Notes on a Minibinder for a DUF6883 Domain

The target is a DUF6883 domain-containing protein from Betaproteobacteria.

Target sequence: MAAEMLPGVECAQVERRKVLDYLLATAHPDGGPKARFFLARGARADAWETFANILIEHARRNPVVGVRDDPQGRARLFQIDCRVPMPDDSAPCIRTVWELRKGAACPRLVTAYPAV

Starting binder sequence: SFEEFLKKFRELLKKIKGKSPEEAKEIAREFLKNRENSDIVVSLALSDEGHDGEYFEEALKVIMEVLNVSREEAKEILFDIEDLALPVYFERR

The two are predicted to dock like this:
Amino acid sequence: MAAEMLPGVECAQVERRKVLDYLLATAHPDGGPKARFFLARGARADAWETFANILIEHARRNPVVGVRDDPQGRARLFQIDCRVPMPDDSAPCIRTVWELRKGAACPRLVTAYPAV
Amino acid sequence: SFEEFLKKFRELLKKIKGKSPEEAKEIAREFLKNRENSDIVVSLALSDEGHDGEYFEEALKVIMEVLNVSREEAKEILFDIEDLALPVYFERR
């Protein structure tokens, strides 16, 4: 049984605003439990590209565990589990979700969070 | 339609206002069991939904109005709702 890997992972893209405005953001009063998860493990907002590369590495190391078309059928969504090395030398289980538009070569990060 | 979604979304936000994070997540999960709701929320998560962010901005405005939060807090809330929708979307038949 061969593991399915994210198509186009070698050119995968992570948007700066996804990292800074969401994944590592702690704007609201209860904080961002997701952001706190990553920050506690050594991710840093002032080194957002390093964190983006960690998420891409997650997709390089781990198999696709789910595939769906988006609601309009213009893109394919890929769900990837589990472990990735973090700067604090931990290897938590996270899930990343990637979008690949039909006809495009390079997937784009939709989100990342601790795996349930 | 998106207008119908926004009406339901406003009602969701009224229900979660003042709730604990755990309670709010459960209420949002129930809202997302509706396929039309989860389809629209997943579409908001995608960067090229063909509306140039107009629908995203309208959803943010509603969050800001109902919950009385900043734009930045509203973004985090909307992204959290999107994250709740993705497992539902991948699990449905």

Every structure and every binding outcome below is a model's computed estimate, plausible perhaps, but not measured.

Round 1. The swaps are E73R, E76S and D83I, all on the binder's helix 5. In the parent, Glu73 packs on the target's Ala27 and His28, and Glu76 packs on Thr26 and Ala27 and hydrogen-bonds to their backbone. Asp83 forms a salt bridge with target Lys34, hydrogen-bonds to Tyr22 and Thr111, and also packs on Tyr113. Predicted binding is much weaker, and the parent stays. The model gives no trustworthy placement, so no new contacts can be read. One likely factor is that isoleucine has no charge to offer Lys34, but three swaps came together and none can be singled out.

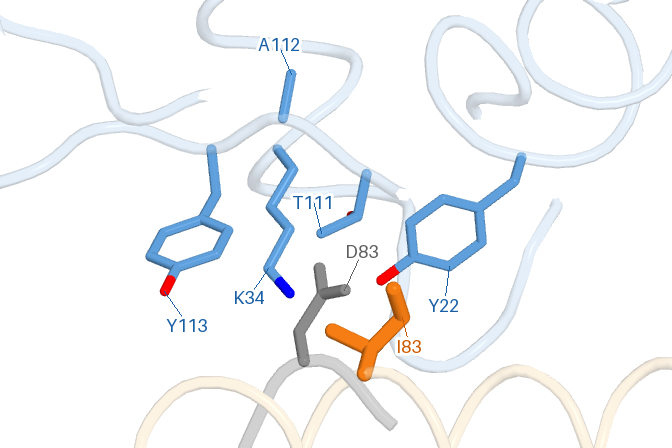
Close-up of D83I, with the old side chain in gray, the new one in orange and the target's Tyr22, Lys34, Thr111, Ala112 and Tyr113 in blue. Throughout, dashed lines are the polar contacts of just the one model drawn; the text goes by what most predictions agree on, which may be fewer bonds.

Round 2. The swaps are S43E on helix 3 and H51E in a nearby loop. Ser43 hydrogen-bonds to target Gln72, while His51 has no lasting contact. This time predicted binding is stronger, and both swaps carry forward. Glu43 now packs on Pro71 and Gln72, hydrogen-bonds to the backbone of Gln72 and forms a salt bridge with Arg74, though it also sits near the like-charged Asp70. Glu51 still touches nothing. The longer, charged side chain at 43 probably helps, but the pair was not tested apart.

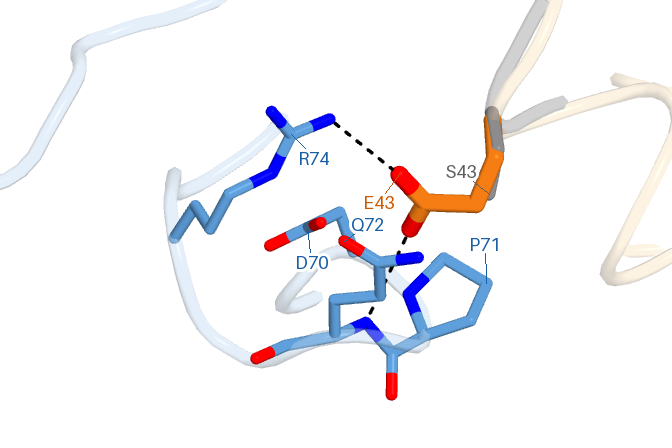
Close-up of S43E with the target's Asp70, Pro71, Gln72 and Arg74.

Round 3. The swaps are F90L and E91K, near the end of helix 5. Phe90 packs on the target's Gly66, Val67, Arg68, Leu77 and Gln79, and its backbone hydrogen-bonds to Arg68. Glu91 only grazes Arg68. Predicted binding drops sharply, so the parent stands. Leu90 keeps Leu77 and Gln79 and packs on Val97, but loses the rest, including the backbone hydrogen bond; Lys91 has no lasting contact. Leucine is smaller than phenylalanine and has no ring, which may leave this patch poorly covered, though E91K could share the blame.

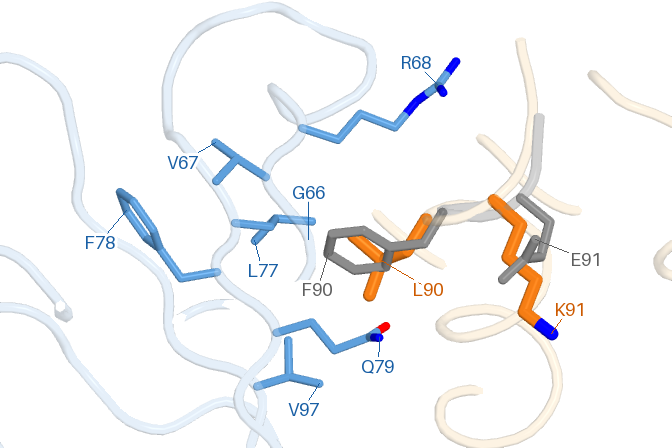
Close-up of F90L and E91K with the target's Gly66, Val67, Arg68, Leu77, Phe78, Gln79 and Val97.

Round 4. The single swap is S38T, on helix 3. Ser38 has no lasting contact with the target. Predicted binding is stronger, and Thr38 joins the parent. The new side chain does not touch the target either, so the contacts leave this gain unexplained.

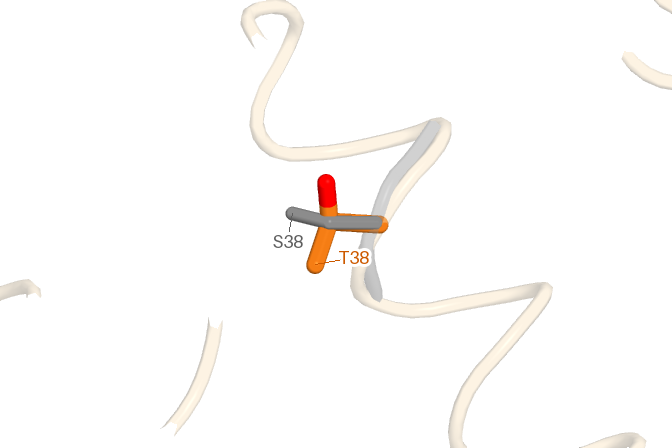
Close-up of S38T, where no target residue is close enough to be drawn.

Round 5. The swaps are I77K and F90N, both on helix 5. Ile77 packs on target His28; Phe90 covers Gly66, Val67, Arg68, Leu77, Gln79 and Val97, with its backbone hydrogen-bonded to Arg68. The result is a large loss in predicted binding, and neither swap is kept. No reliable pose emerges. Asparagine is small and polar, so it probably suits the greasy Leu77 and Val97 badly, but the lysine at 77 may matter too.

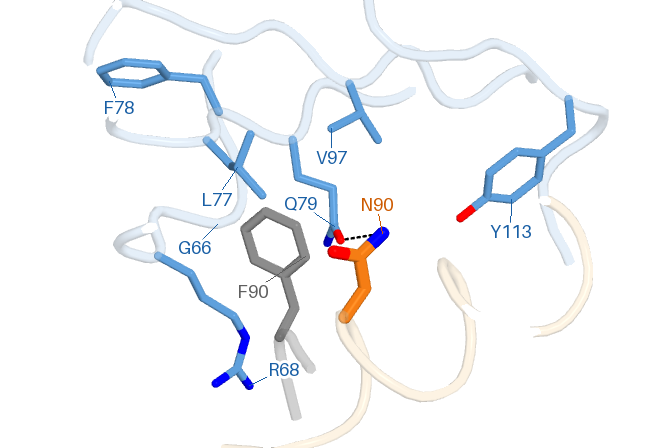
Close-up of F90N with the target's Gly66, Arg68, Leu77, Phe78, Gln79, Val97 and Tyr113.

Round 6. The swaps are E43I on helix 3 and P87S on helix 5. Glu43 packs on Asp70, Pro71 and Gln72 and hydrogen-bonds to the Gln72 backbone; Pro87 lightly touches Gln79 and Tyr113. Predicted binding is essentially unchanged, and the parent is retained. Ile43 still packs on Pro71 and Gln72 but gives up the hydrogen bond, while Ser87 makes only light contact with Arg95 and Tyr113. Greasy packing at 43 may roughly make up for the lost polar contact.

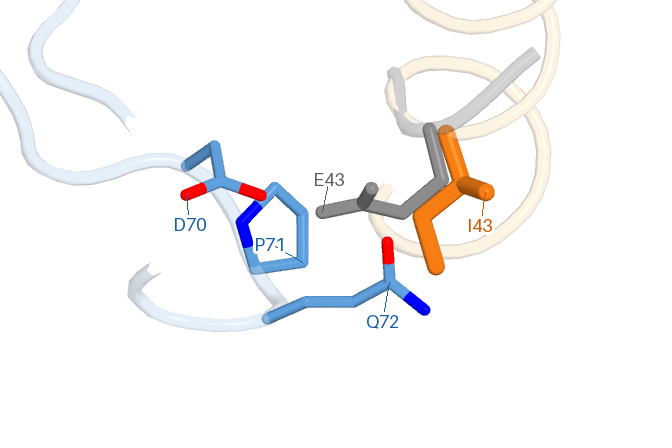
Close-up of E43I with the target's Asp70, Pro71 and Gln72.

Round 7. The swaps are E43D and D83A. Glu43 has the contacts just described, and Asp83 pairs with Lys34, hydrogen-bonds to Tyr22 and Thr111, and packs on both of these and on Tyr113. Predicted binding is far weaker; the parent holds. Asp43 still packs on Pro71 and Gln72 and hydrogen-bonds to Gln72, whereas Ala83 merely brushes its old neighbors. The missing negative charge beside Lys34 is the likelier cause, though the two swaps are not separated.

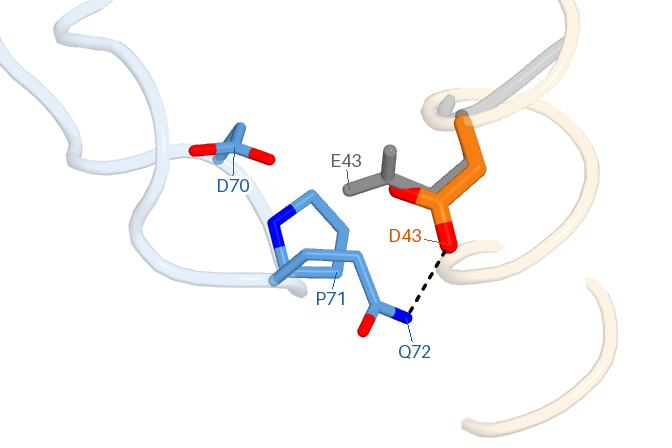
Close-up of E43D with the target's Asp70, Pro71 and Gln72.

Round 8. The swaps are A45D on helix 3 and Y89R on helix 5. Ala45 just reaches Val110. Tyr89 packs on Arg68, Asp70, Pro71 and Leu77, its side chain hydrogen-bonds to the backbone of Asp69, and its own backbone hydrogen-bonds to Arg68. With both swaps in place, predicted binding is much weaker, and they are dropped. The model offers no dependable pose. Arginine lacks the aromatic ring that packs here, a plausible cause, but A45D is not ruled out.

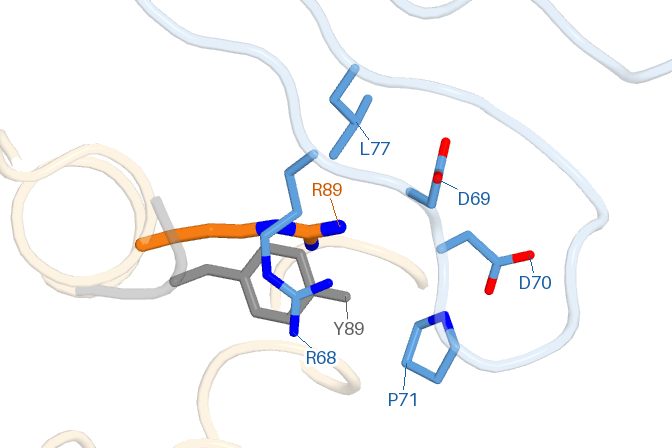
Close-up of Y89R with the target's Arg68, Asp69, Asp70, Pro71 and Leu77.

Round 9. The single swap is E43Y. Glu43 packs on Asp70, Pro71 and Gln72 and hydrogen-bonds to the Gln72 backbone. Predicted binding falls a long way, and Glu43 stays. Tyr43 packs on Gln72 and Arg74 but no longer on Asp70 or Pro71. Losing the charge is not enough to explain this, since isoleucine was tolerated in Round 6; the bulk of the tyrosine ring may be the problem.

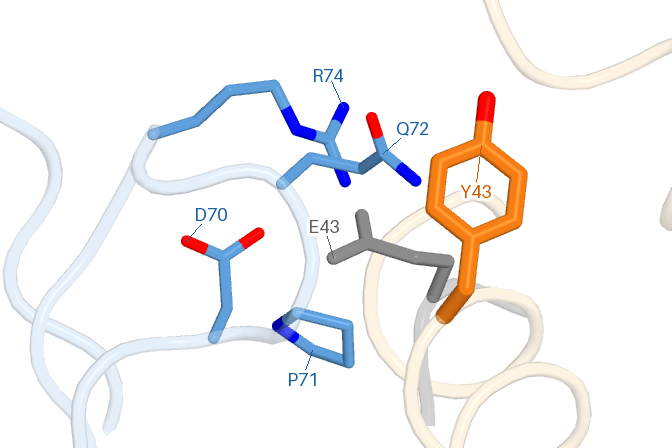
Close-up of E43Y with the target's Asp70, Pro71, Gln72 and Arg74.

Round 10. The single swap is F79S, on helix 5. Phe79 packs on target Tyr22, and its backbone hydrogen-bonds to the same residue. Predicted binding barely moves, and the parent is kept. Ser79 hydrogen-bonds to Lys34 instead, while the binder's Asp80 and Asp83 lose their hydrogen bonds to Tyr22. A new polar contact probably offsets the lost ring packing.

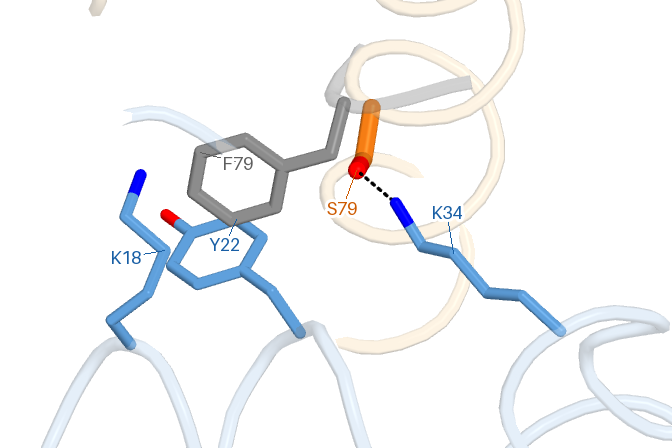
Close-up of F79S with the target's Lys18, Tyr22 and Lys34.

Round 11. The swaps are E43N and D83S. Glu43 holds the Pro71 and Gln72 area, and Asp83 holds Lys34, Tyr22, Thr111 and Tyr113. Predicted binding is again far weaker, leaving the parent in place. Asn43 has no lasting contact, and Ser83 only skims Tyr113. Serine, being uncharged, cannot replace the salt bridge with Lys34, but the loss at 43 may contribute as well.

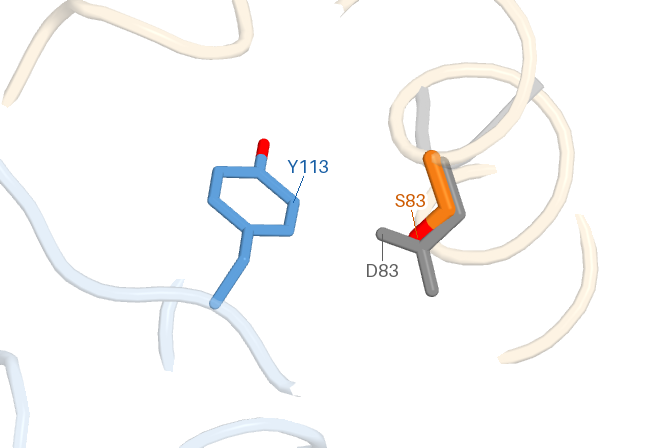
Close-up of D83S with the target's Tyr113, the old binder laid onto the new pose.

Round 12. The swaps are E76T, F79S and P87Q, all on helix 5. Glu76 packs on Ala25, Thr26, Ala27 and His28 and hydrogen-bonds to the backbone of the last two. Phe79 packs on Tyr22, with a backbone hydrogen bond to it, and Pro87 lightly touches Gln79 and Tyr113. Predicted binding is stronger, and all three swaps carry forward. Thr76 now only grazes Gly32, Ser79 hydrogen-bonds to Lys34, and Gln87 packs on Tyr113. F79S alone changed nothing in Round 10, so the gain probably needs E76T, P87Q or the combination; which one is unresolved.

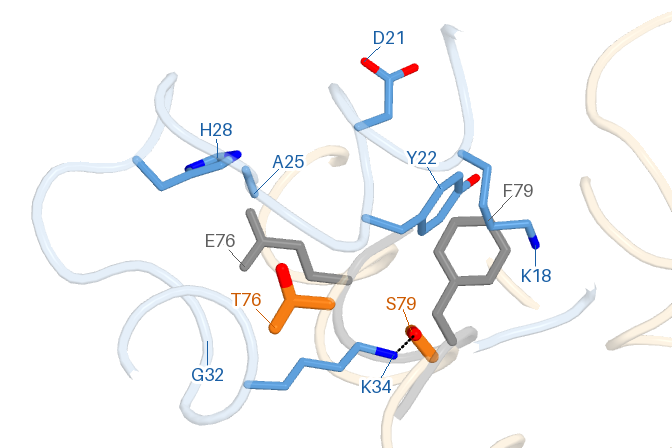
Close-up of E76T and F79S with the target's Lys18, Asp21, Tyr22, Ala25, His28, Gly32 and Lys34.

Round 13. The swaps are E43F, F90L and E91L. Glu43 packs on Pro71 and Gln72 and hydrogen-bonds to the Gln72 backbone, Phe90 packs across Gly66, Val67, Arg68, Leu77 and Gln79, and Glu91 hardly reaches Arg68. Predicted binding is much weaker, and the parent remains. No pose is reliable enough to read. The smaller, ringless leucine at 90 may again cover its patch poorly, but the three effects are tangled together.

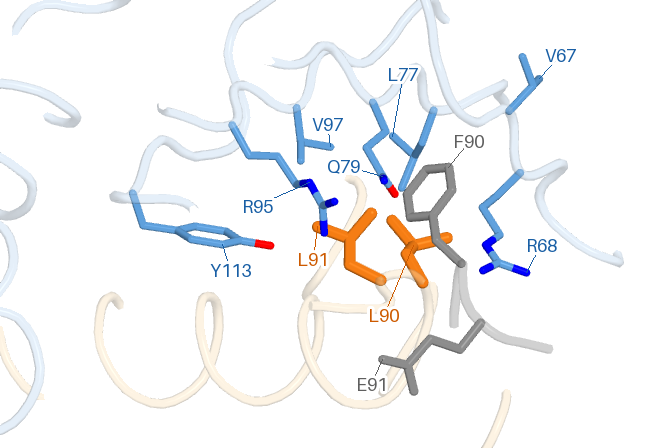
Close-up of F90L and E91L with the target's Val67, Arg68, Leu77, Gln79, Arg95, Val97 and Tyr113.

Round 14. The swaps are E49F, F90S and R93F. Glu49, in a loop, lies near the like-charged Asp21; Phe90 has the packing described in Round 13 and a backbone hydrogen bond to Arg68; Arg93 has no lasting contact. A large drop in predicted binding follows, and all three are discarded. The pose is again unreliable. Serine is too small to fill in for phenylalanine, a likely but not isolated cause.

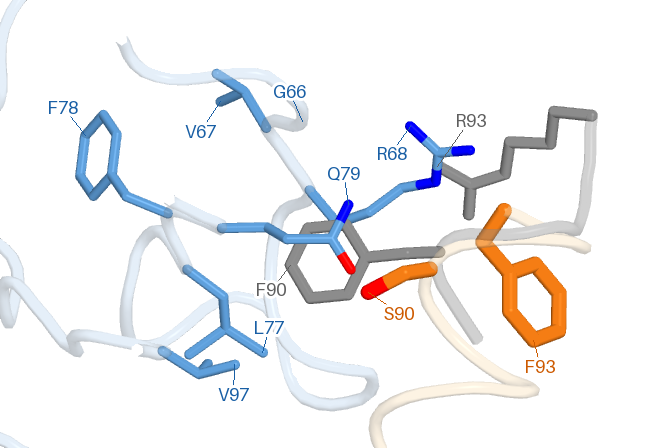
Close-up of F90S and R93F with the target's Gly66, Val67, Arg68, Leu77, Phe78, Gln79 and Val97, the variant laid onto the earlier design's pose.

Round 15. The single swap is Q87M. Gln87 packs on target Tyr113. Predicted binding stays level, so the parent keeps its glutamine. Met87 packs on Tyr113 too, which suggests that a side chain of this length serves whether polar or greasy.

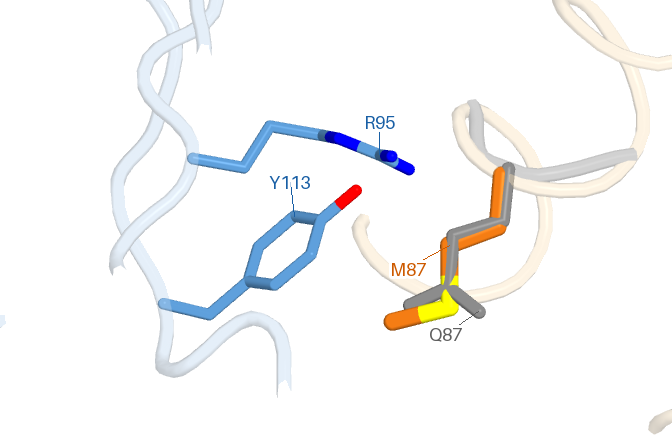
Close-up of Q87M with the target's Arg95 and Tyr113.

Round 16. The swaps are F56R on helix 4 and F90K on helix 5. Phe56 lightly touches Tyr22, and Phe90 keeps its broad packing and its backbone hydrogen bond to Arg68. Predicted binding is far weaker, and the parent is unchanged. No trustworthy pose appears. Lysine brings a positive charge close to Arg68, which probably hurts, though F56R may also play a part.

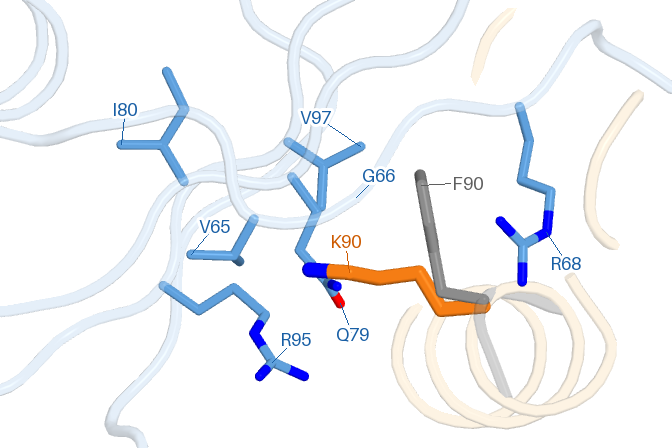
Close-up of F90K with the target's Val65, Gly66, Arg68, Gln79, Ile80, Arg95 and Val97, the variant laid onto the earlier design's pose.

The best design is the parent set in Round 12. It carries S38T, S43E, H51E, E76T, F79S and P87Q, and its predicted binding is far stronger than that of the starting design.

Final binder sequence: SFEEFLKKFRELLKKIKGKSPEEAKEIAREFLKNRENTDIVVELALSDEGEDGEYFEEALKVIMEVLNVSREEAKTILSDIEDLALQVYFERR

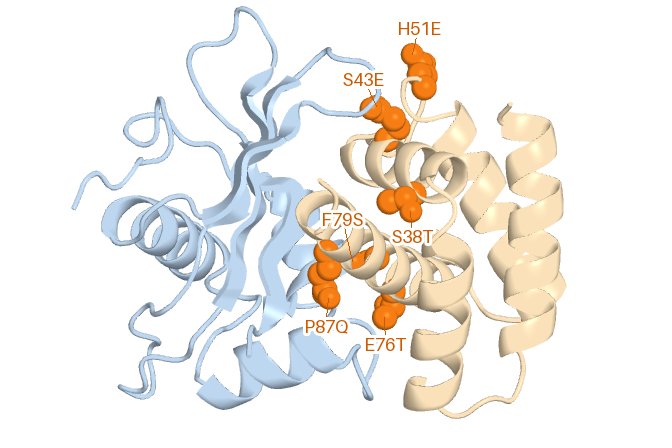
The whole final complex, with the target in pale blue, the binder in pale orange and the side chains that differ from the start as orange spheres.

What does this target want from a binder? The predictions favor a large aromatic residue at binder position 90, against Gly66, Val67, Arg68, Leu77 and Gln79. Leucine, asparagine, serine and lysine all came with large losses there, though always alongside other swaps. Tyr89, beside it, also looks worth keeping for its packing on Arg68, Pro71 and Leu77, on the evidence of one paired test.

At position 83 they favor a negative charge facing Lys34. Isoleucine, alanine and serine each accompanied a large loss, again never alone. At position 43, glutamate suits Pro71 and the backbone of Gln72. Isoleucine seems tolerable, while tyrosine, tested alone, is clearly disfavored.

Helix 5 is more forgiving elsewhere. Position 79 accepts phenylalanine or serine, and position 87 accepts glutamine or methionine against Tyr113. The advice, then, is to keep the ring at 90 and the acid at 83, avoid an aromatic ring at 43, and explore the tolerant positions one swap at a time. Thr38 is a reminder that a predicted gain can come without any visible contact.